Interviewer: How does a small binder cover exposed nonpolar side chains while also satisfying nearby charges and the backbone of a strand? That is the problem posed by this DUF370 domain-containing protein.

The target is: MYIHLGRDYVLNDRDIIGIFNLETTTISPRGREFLNYAQKNGAVVSLSEELPQCYVLADAPVDTVYLSELSSAAMKRRAEQTIQ

The starting minibinder is: NELAEEVLEALIERLARNNSGYFFEFADVMDAAIAVLKAATGKKEKDISPKSLFKAVISVLKAIKRLQQ

Co-folded model of the target and the binder:
């Protein structure tokens, strides 16, 4: 099953290990530390120039953090619609 | 430290059961990751490095995914 991350980007859900709200993550110092480490190590991929609302952790084959302008709620609706 | 291991397993199982796939609250995953690191290393939370934290979060999520498969 493929999940649209926004724009032209899709991932196979077998590669996804977590989808999170960006705002609630960045409220905490540990959340900011997690994302900063990912950024510094080149693991972050921005999918849009718009302000991101969620991020998707994937393992394919390296750990990658995709920043999406879609909300986590919108992402959940897309995942529930089942796209092949 | 058998009790700590049982608590960690229960946390991971709860996250796997209570979430439909891969949608989580980061705070819950972070709490599990910190608990794993404390049990594995004996370090206090303040002494946990950013690298260790990142790897632990990823490991917890991968463990959850294995239980959901």
């Amino acid at each position: 099953m493929y999940i649209h991350l926004g724009r032209d980007y899709v991932l196979n859900d077998r590669d996804i290990i977590g989808i999170f709200n960006l705002e609630t993550t960045t409220i905490s110092p540990r959340g900011r530390e997690f994302l900063n480490y990912a950024q510094k190590n080149g693991a972050v991929v921005s999918l849009s120039e718009e302000l991101p609302q969620c991020y998707v952790l994937a393992d394919a084959p390296v750990d990658t953090v995709y920043l999406s302008e879609l909300s986590s709620a919108a992402m959940k609706r897309r995942a529930e619609q089942t796209i092949q | 430290n058998e009790l700590a291991e049982e608590v960690l397993e229960a946390l991971i199982e709860r996250l796997a059961r209570n979430n439909s796939g891969y949608f989580f609250e980061f705070a819950d995953v972070m709490d599990a990751a910190i608990a794993v690191l404390k049990a594995a290393t004996g370090k206090k939370e303040k002494d946990i490095s950013p690298k260790s934290l990142f790897k632990a979060v990823i490991s917890v999520l991968k463990a959850i995914k294995r239980l959901q498969q």

Designer: We can compare each mutant with the parent sequence, the best binder so far. All structures here are computed models, and the binding outcomes are predictions drawn from them, not measurements.

Interviewer: Binder Phe26 touches target Phe20, Thr25, Gly31 and Phe34. Binder Ile34 grazes target Arg30, and binder Phe54 meets target Phe34, Tyr37 and Ala38. What happens with Phe26Ile+Ile34Ala+Phe54Leu?

Designer: Predicted binding gets much weaker. Ile26 loses target Gly31 and Phe34, and Leu54 loses target Ala38. The smaller side chains probably underfill this surface, though no single mutation can be blamed.

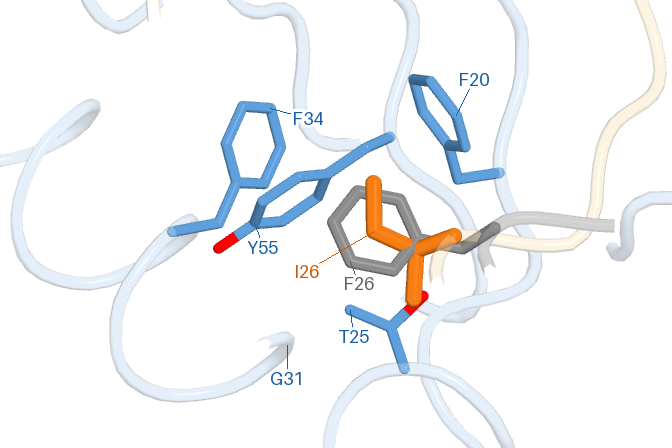
Phe26Ile, with the old side chain gray, the new one orange, and target Phe20, Thr25, Gly31 and Phe34 blue. These views use one predicted model apiece and draw its polar contacts as dashes; the text goes by what most predictions agree on, which may be fewer bonds.

Interviewer: Binder Tyr22 contacts target Ile3, Asp13, Ile16 and Ile19, while binder Val57 and Phe26 share target Phe34. Does Tyr22Leu+Phe26His+Val57Ala undermine the parent sequence?

Designer: Yes, modelled binding weakens. Leu22 keeps the backbone hydrogen bond to target Ile19 but loses Ile3 and Asp13. His26 leaves target Phe20 and hydrogen-bonds to target Tyr55, which may not repay the lost nonpolar contact.

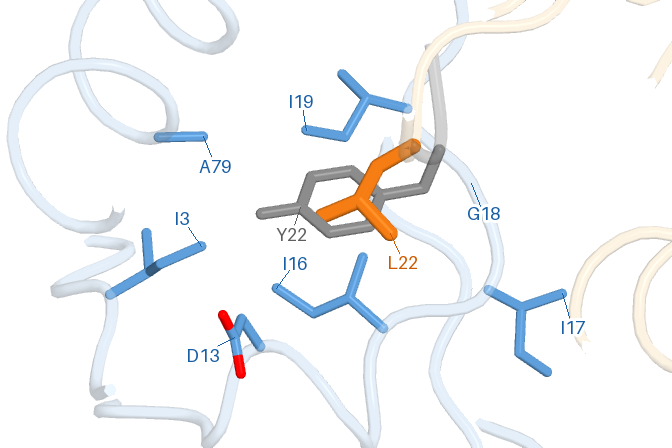
Tyr22Leu beside target Ile3, Asp13, Ile16 and Ile19.

Interviewer: Does Phe26Leu alone, replacing the ring between target Phe20 and Phe34, weaken or strengthen the grip?

Designer: It weakens the predicted grip. Leucine retains target Phe20 and Thr25 but misses Gly31 and Phe34, suggesting that this position needs the ring's reach as well as its hydrophobicity.

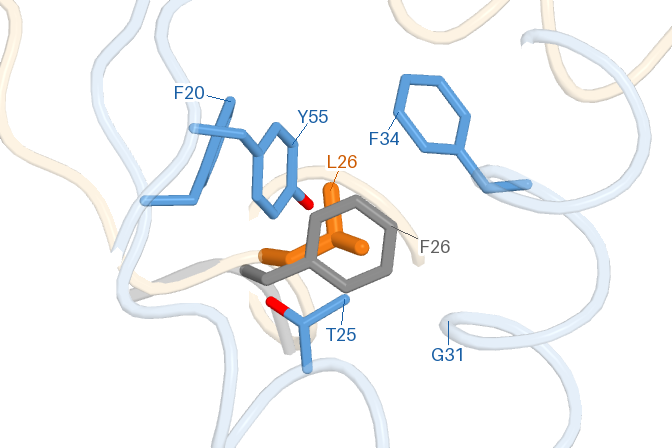
Phe26Leu with target Phe20, Thr25, Gly31 and Phe34.

Interviewer: Binder Glu45 makes a backbone hydrogen bond to target Arg30, and binder Pro50 rests against target Glu33 and Tyr37. Is binding better after Phe26Val+Glu45Gln+Pro50Leu?

Designer: No, it is predicted to be worse. Val26 reaches only target Thr25, Gln45 loses the hydrogen bond, and Leu50 keeps proline's partners. The missing ring plausibly contributes again.

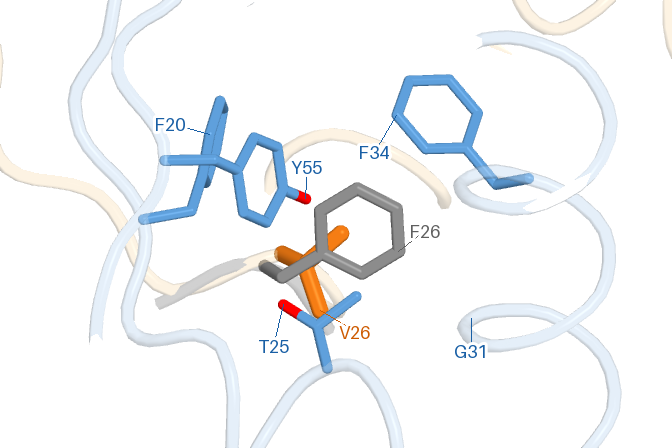
Phe26Val with target Phe20, Thr25 and Phe34.

Interviewer: Binder Leu61 lies against target Ile17 and Phe20. Is Leu61Phe likely to hurt the interaction?

Designer: Yes, it hurts in the model. The ring adds target Leu57, but binder Tyr22 and Phe23 lose some of their original partners. Extra bulk may shift how their loop sits.

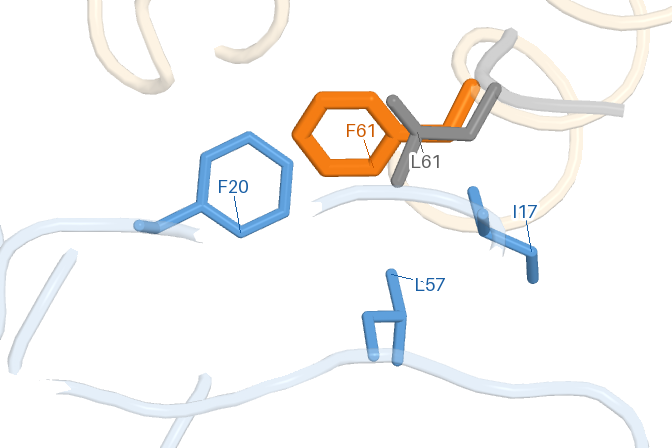
Leu61Phe near target Ile17, Phe20 and Leu57.

Interviewer: Ile12, in the binder's first helix, has no lasting target contact. What happens with Ile12Ala?

Designer: Predicted binding improves, and Ala12 joins the parent sequence. Alanine makes no lasting contact either, so the contacts don't explain the gain.

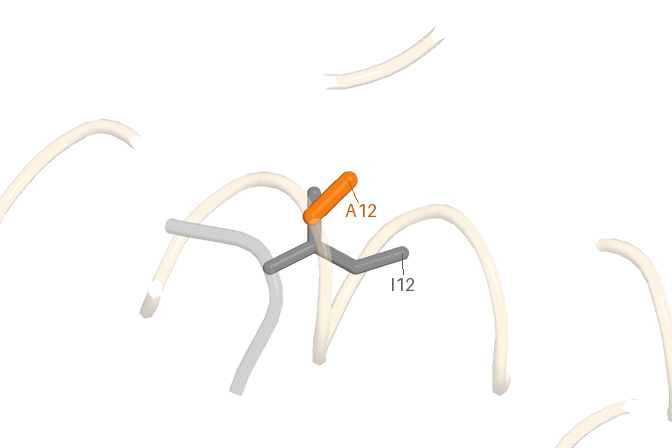
Ile12Ala, with no target residue close enough to draw.

Interviewer: Binder Ile48, in a loop, just brushes target Arg30. Does Ile48Leu undermine what the parent sequence does well?

Designer: No, computed binding improves, so Leu48 stays. It remains peripheral, but binder Phe26 now reaches target Arg30, and binder Lys65 rests against target Ile16. The benefit may be indirect.

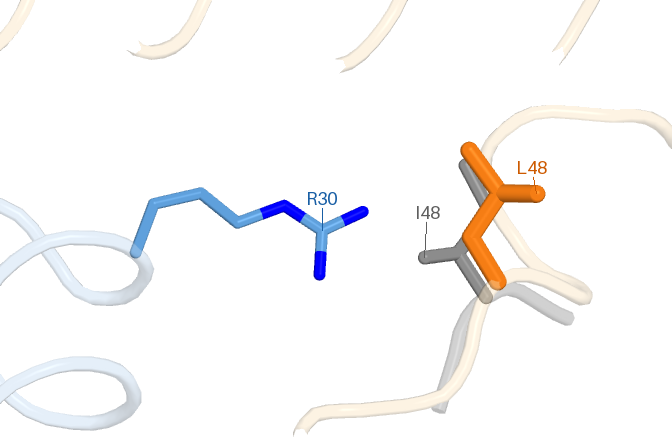
Ile48Leu near target Arg30.

Interviewer: Binder Phe24, also in a loop, covers target Gly18 and Phe20 and pairs its backbone with target Ile19. Does Phe24Glu loosen or tighten the grip?

Designer: The modelled grip loosens. Glu24 keeps only target Phe20, and binder positions 22 and 24 both lose their backbone bonds to target Ile19. A charge on this nonpolar patch probably unsettles the pairing.

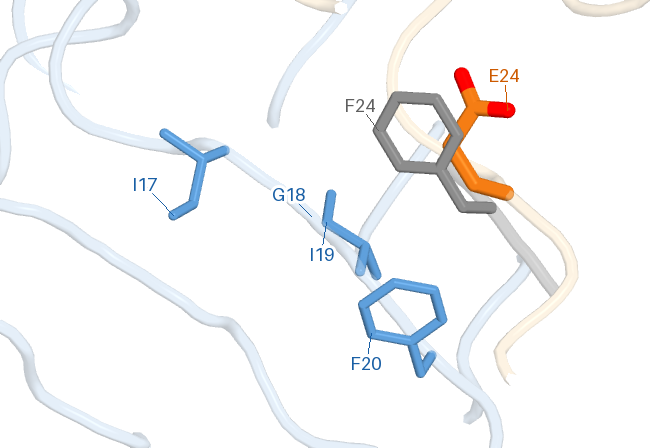
Phe24Glu alongside target Gly18, Ile19 and Phe20.

Interviewer: Leu67, in the binder's third helix, has no regular target partner. Is binding better after Leu67Val, or not?

Designer: Not better; the prediction is about the same, and the parent sequence stands. Valine also stays off the interface, although binder Lys65 loses its packing against target Ile16.

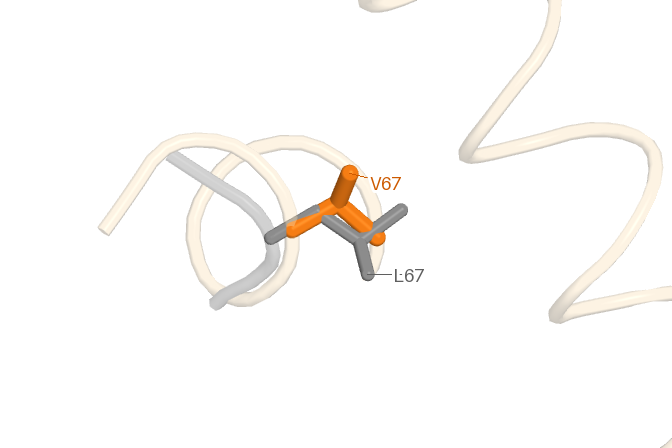
Leu67Val, with no target residue near enough to show.

Interviewer: Binder Phe23 nestles among target Ile19, Met75, Lys76 and Ala79. Binder Glu45 now also forms a salt bridge with target Arg30, and binder Lys51 leans on target Tyr37. Would Phe23Ile+Glu45Lys+Lys51Thr hurt?

Designer: Yes, predicted binding falls sharply. Ile23 trades target Met75 and Ala79 for Ser72, and Lys45 loses both bonds to target Arg30. Lost packing and charge reversal probably outweigh Thr51's new hydrogen bond to target Tyr37.

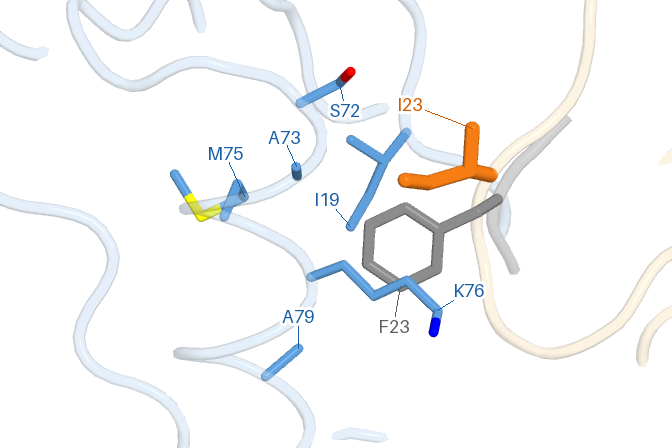
Phe23Ile among target Ile19, Ser72, Met75, Lys76 and Ala79.

Interviewer: Binder Met30 and Leu53 both touch target Arg30. What happens if they change along with that same ring, in Phe23Trp+Met30Leu+Leu53Phe?

Designer: Binding is expected to weaken. Leu30 keeps its partner and Phe53 adds target Phe34, but Trp23 loses target Ala79, and binder Glu45 loses its salt bridge. The larger rings may fit less well, though their effects aren't separated.

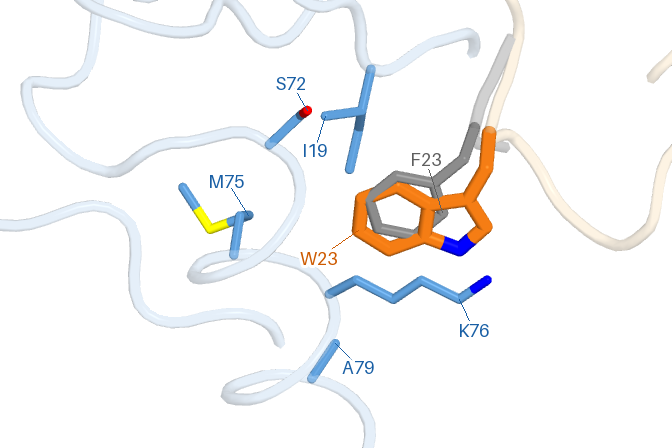
Phe23Trp among target Ile19, Met75, Lys76 and Ala79.

Interviewer: Binder Glu2 and Leu67 sit off the interface, and the binder's loop residue Ser20 skims target Lys76. Does Glu2Pro+Ser20Trp+Leu67Val undermine the parent sequence?

Designer: No, it builds on it: predicted binding improves, and all three carry forward. Trp20 lies along a target helix, against Lys76, Ala79, Glu80 and Ile83. That added burial is the likeliest reason, since Leu67Val alone is neutral, but Pro2 could contribute without touching the target.

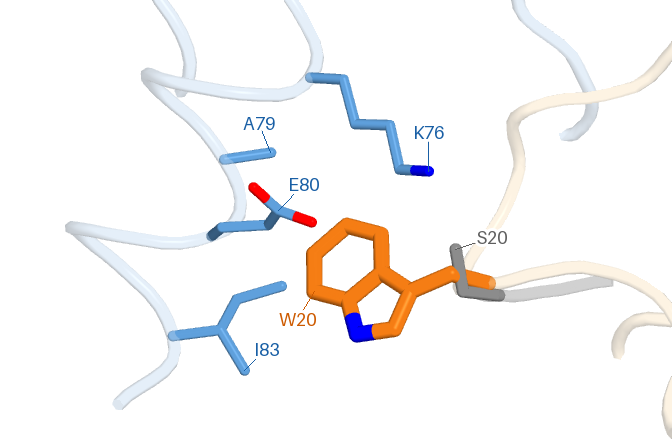
Ser20Trp beside target Lys76, Ala79, Glu80 and Ile83.

Interviewer: Binder Glu25, next to the Phe26 ring, grazes target Phe20 and Thr24. Binder Lys65 touches target Arg14 and hydrogen-bonds to the target backbone at Asp13 and Ile16. Does Glu25Thr+Phe26His+Lys65Leu weaken or strengthen the grip?

Designer: It greatly weakens the computed grip. Thr25 stays marginal, His26 loses target Arg30 and Gly31, and binder Trp20 loses much of its contact. Leu65 meets target Ile17 but cannot donate lysine's side-chain hydrogen bonds. These losses probably compound.

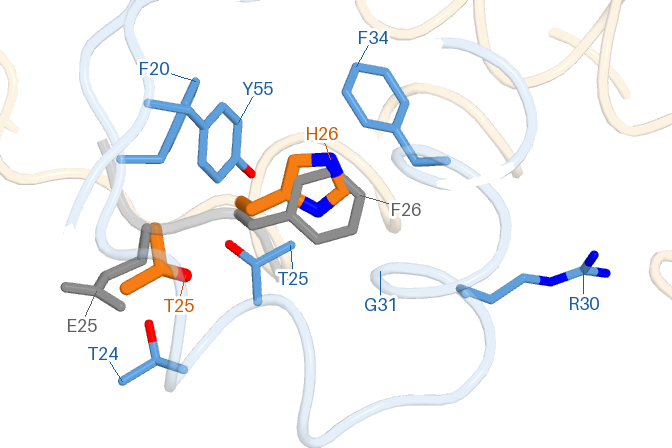
Phe26His and Glu25Thr with target Phe20, Thr24, Thr25 and Phe34.

Interviewer: Binder Phe26, Phe54 and Leu61 together cover target Phe20, Phe34 and Tyr37. Is binding better after Phe26Ile+Phe54Ala+Leu61Phe?

Designer: No, it is predicted to be far worse. The binder cannot be placed reliably, so its new contacts are unknown. Removing both original rings plausibly strips away central packing.

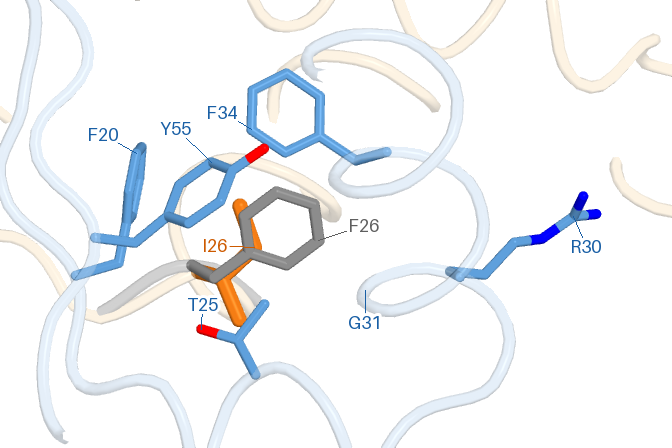
Phe26Ile with target Phe20, Thr25, Arg30 and Phe34.

Interviewer: Binder Lys51, in the third helix, rests on target Tyr37. Is Lys51Glu likely to hurt?

Designer: No, predicted binding stays about the same, and the parent sequence keeps lysine. Glutamate still touches target Tyr37, suggesting that this contact depends little on charge.

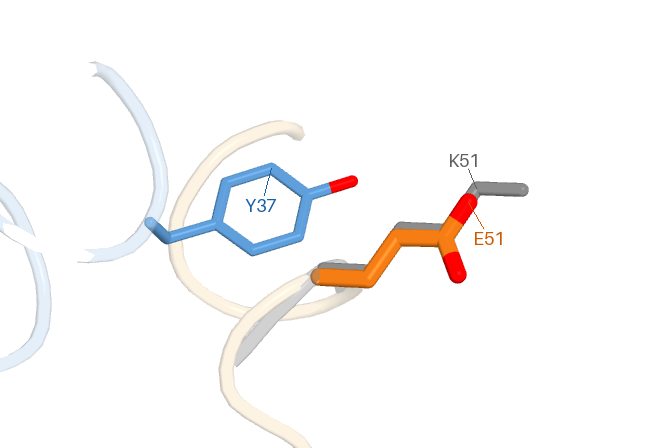
Lys51Glu next to target Tyr37.

Interviewer: Binder Pro2 has no lasting contact, Trp20 covers the target helix around Ala79, and binder Tyr22 meets target Asp13, Ile16 and Ile19. What happens with Pro2Ser+Trp20Ser+Tyr22Leu?

Designer: Modelled binding gets much weaker. Neither serine holds the target, and Leu22 exchanges target Asp13 for Ile17 while keeping its backbone bond. The loop's lost aromatic surface is the probable cause.

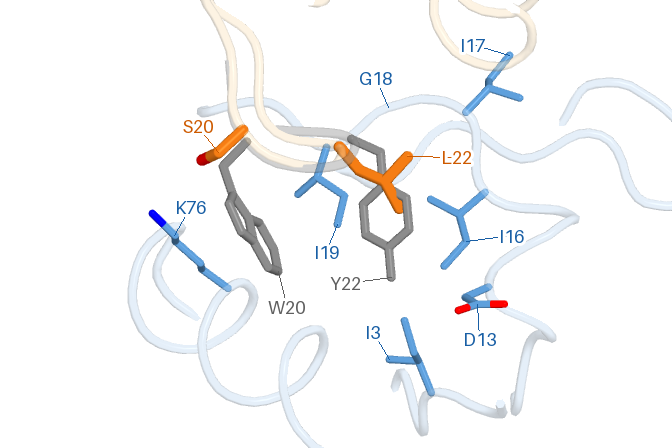
Tyr22Leu and Trp20Ser with target Asp13, Ile16, Ile19 and Lys76.

Interviewer: Which design ranks best overall?

Designer: The one carrying Glu2Pro+Ile12Ala+Ser20Trp+Ile48Leu+Leu67Val. It is predicted to bind far better than the start, with a confidently modelled interface.

Its sequence is: NPLAEEVLEALAERLARNNWGYFFEFADVMDAAIAVLKAATGKKEKDLSPKSLFKAVISVLKAIKRVQQ

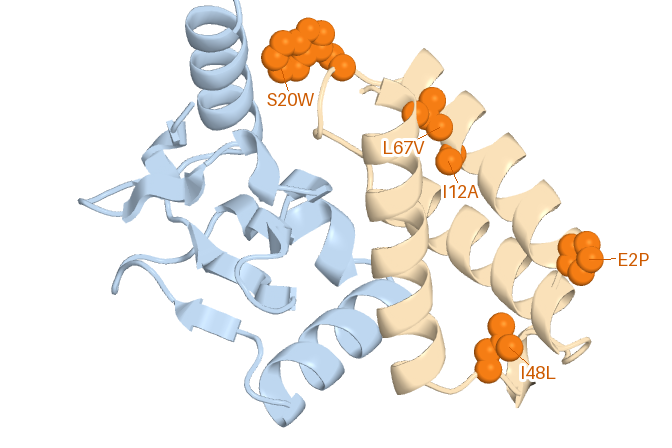
The whole final complex, with the target pale blue, the binder pale orange, and side chains that differ from the start as orange spheres.

Interviewer: So what does this target want from a binder?

Designer: The predictions favor an aromatic binder loop: Trp20 and Phe23 against the target helix around Ala79, with Tyr22 and Phe24 pairing their backbones with target Ile19. They favor phenylalanine at binder position 26, spanning target Phe20 and Phe34, and leucine over phenylalanine at binder position 61.

Support for binder Phe54 on target Tyr37, binder Glu45 opposite target Arg30, and binder Lys65 on the target backbone comes only from combined mutations, as does that for the rings at binder positions 20, 22 and 23. Binder position 51 tolerates either charge. The models disfavor shrinking the interface rings, putting an acid at binder position 24, and giving up the polar bonds around the hydrophobic center.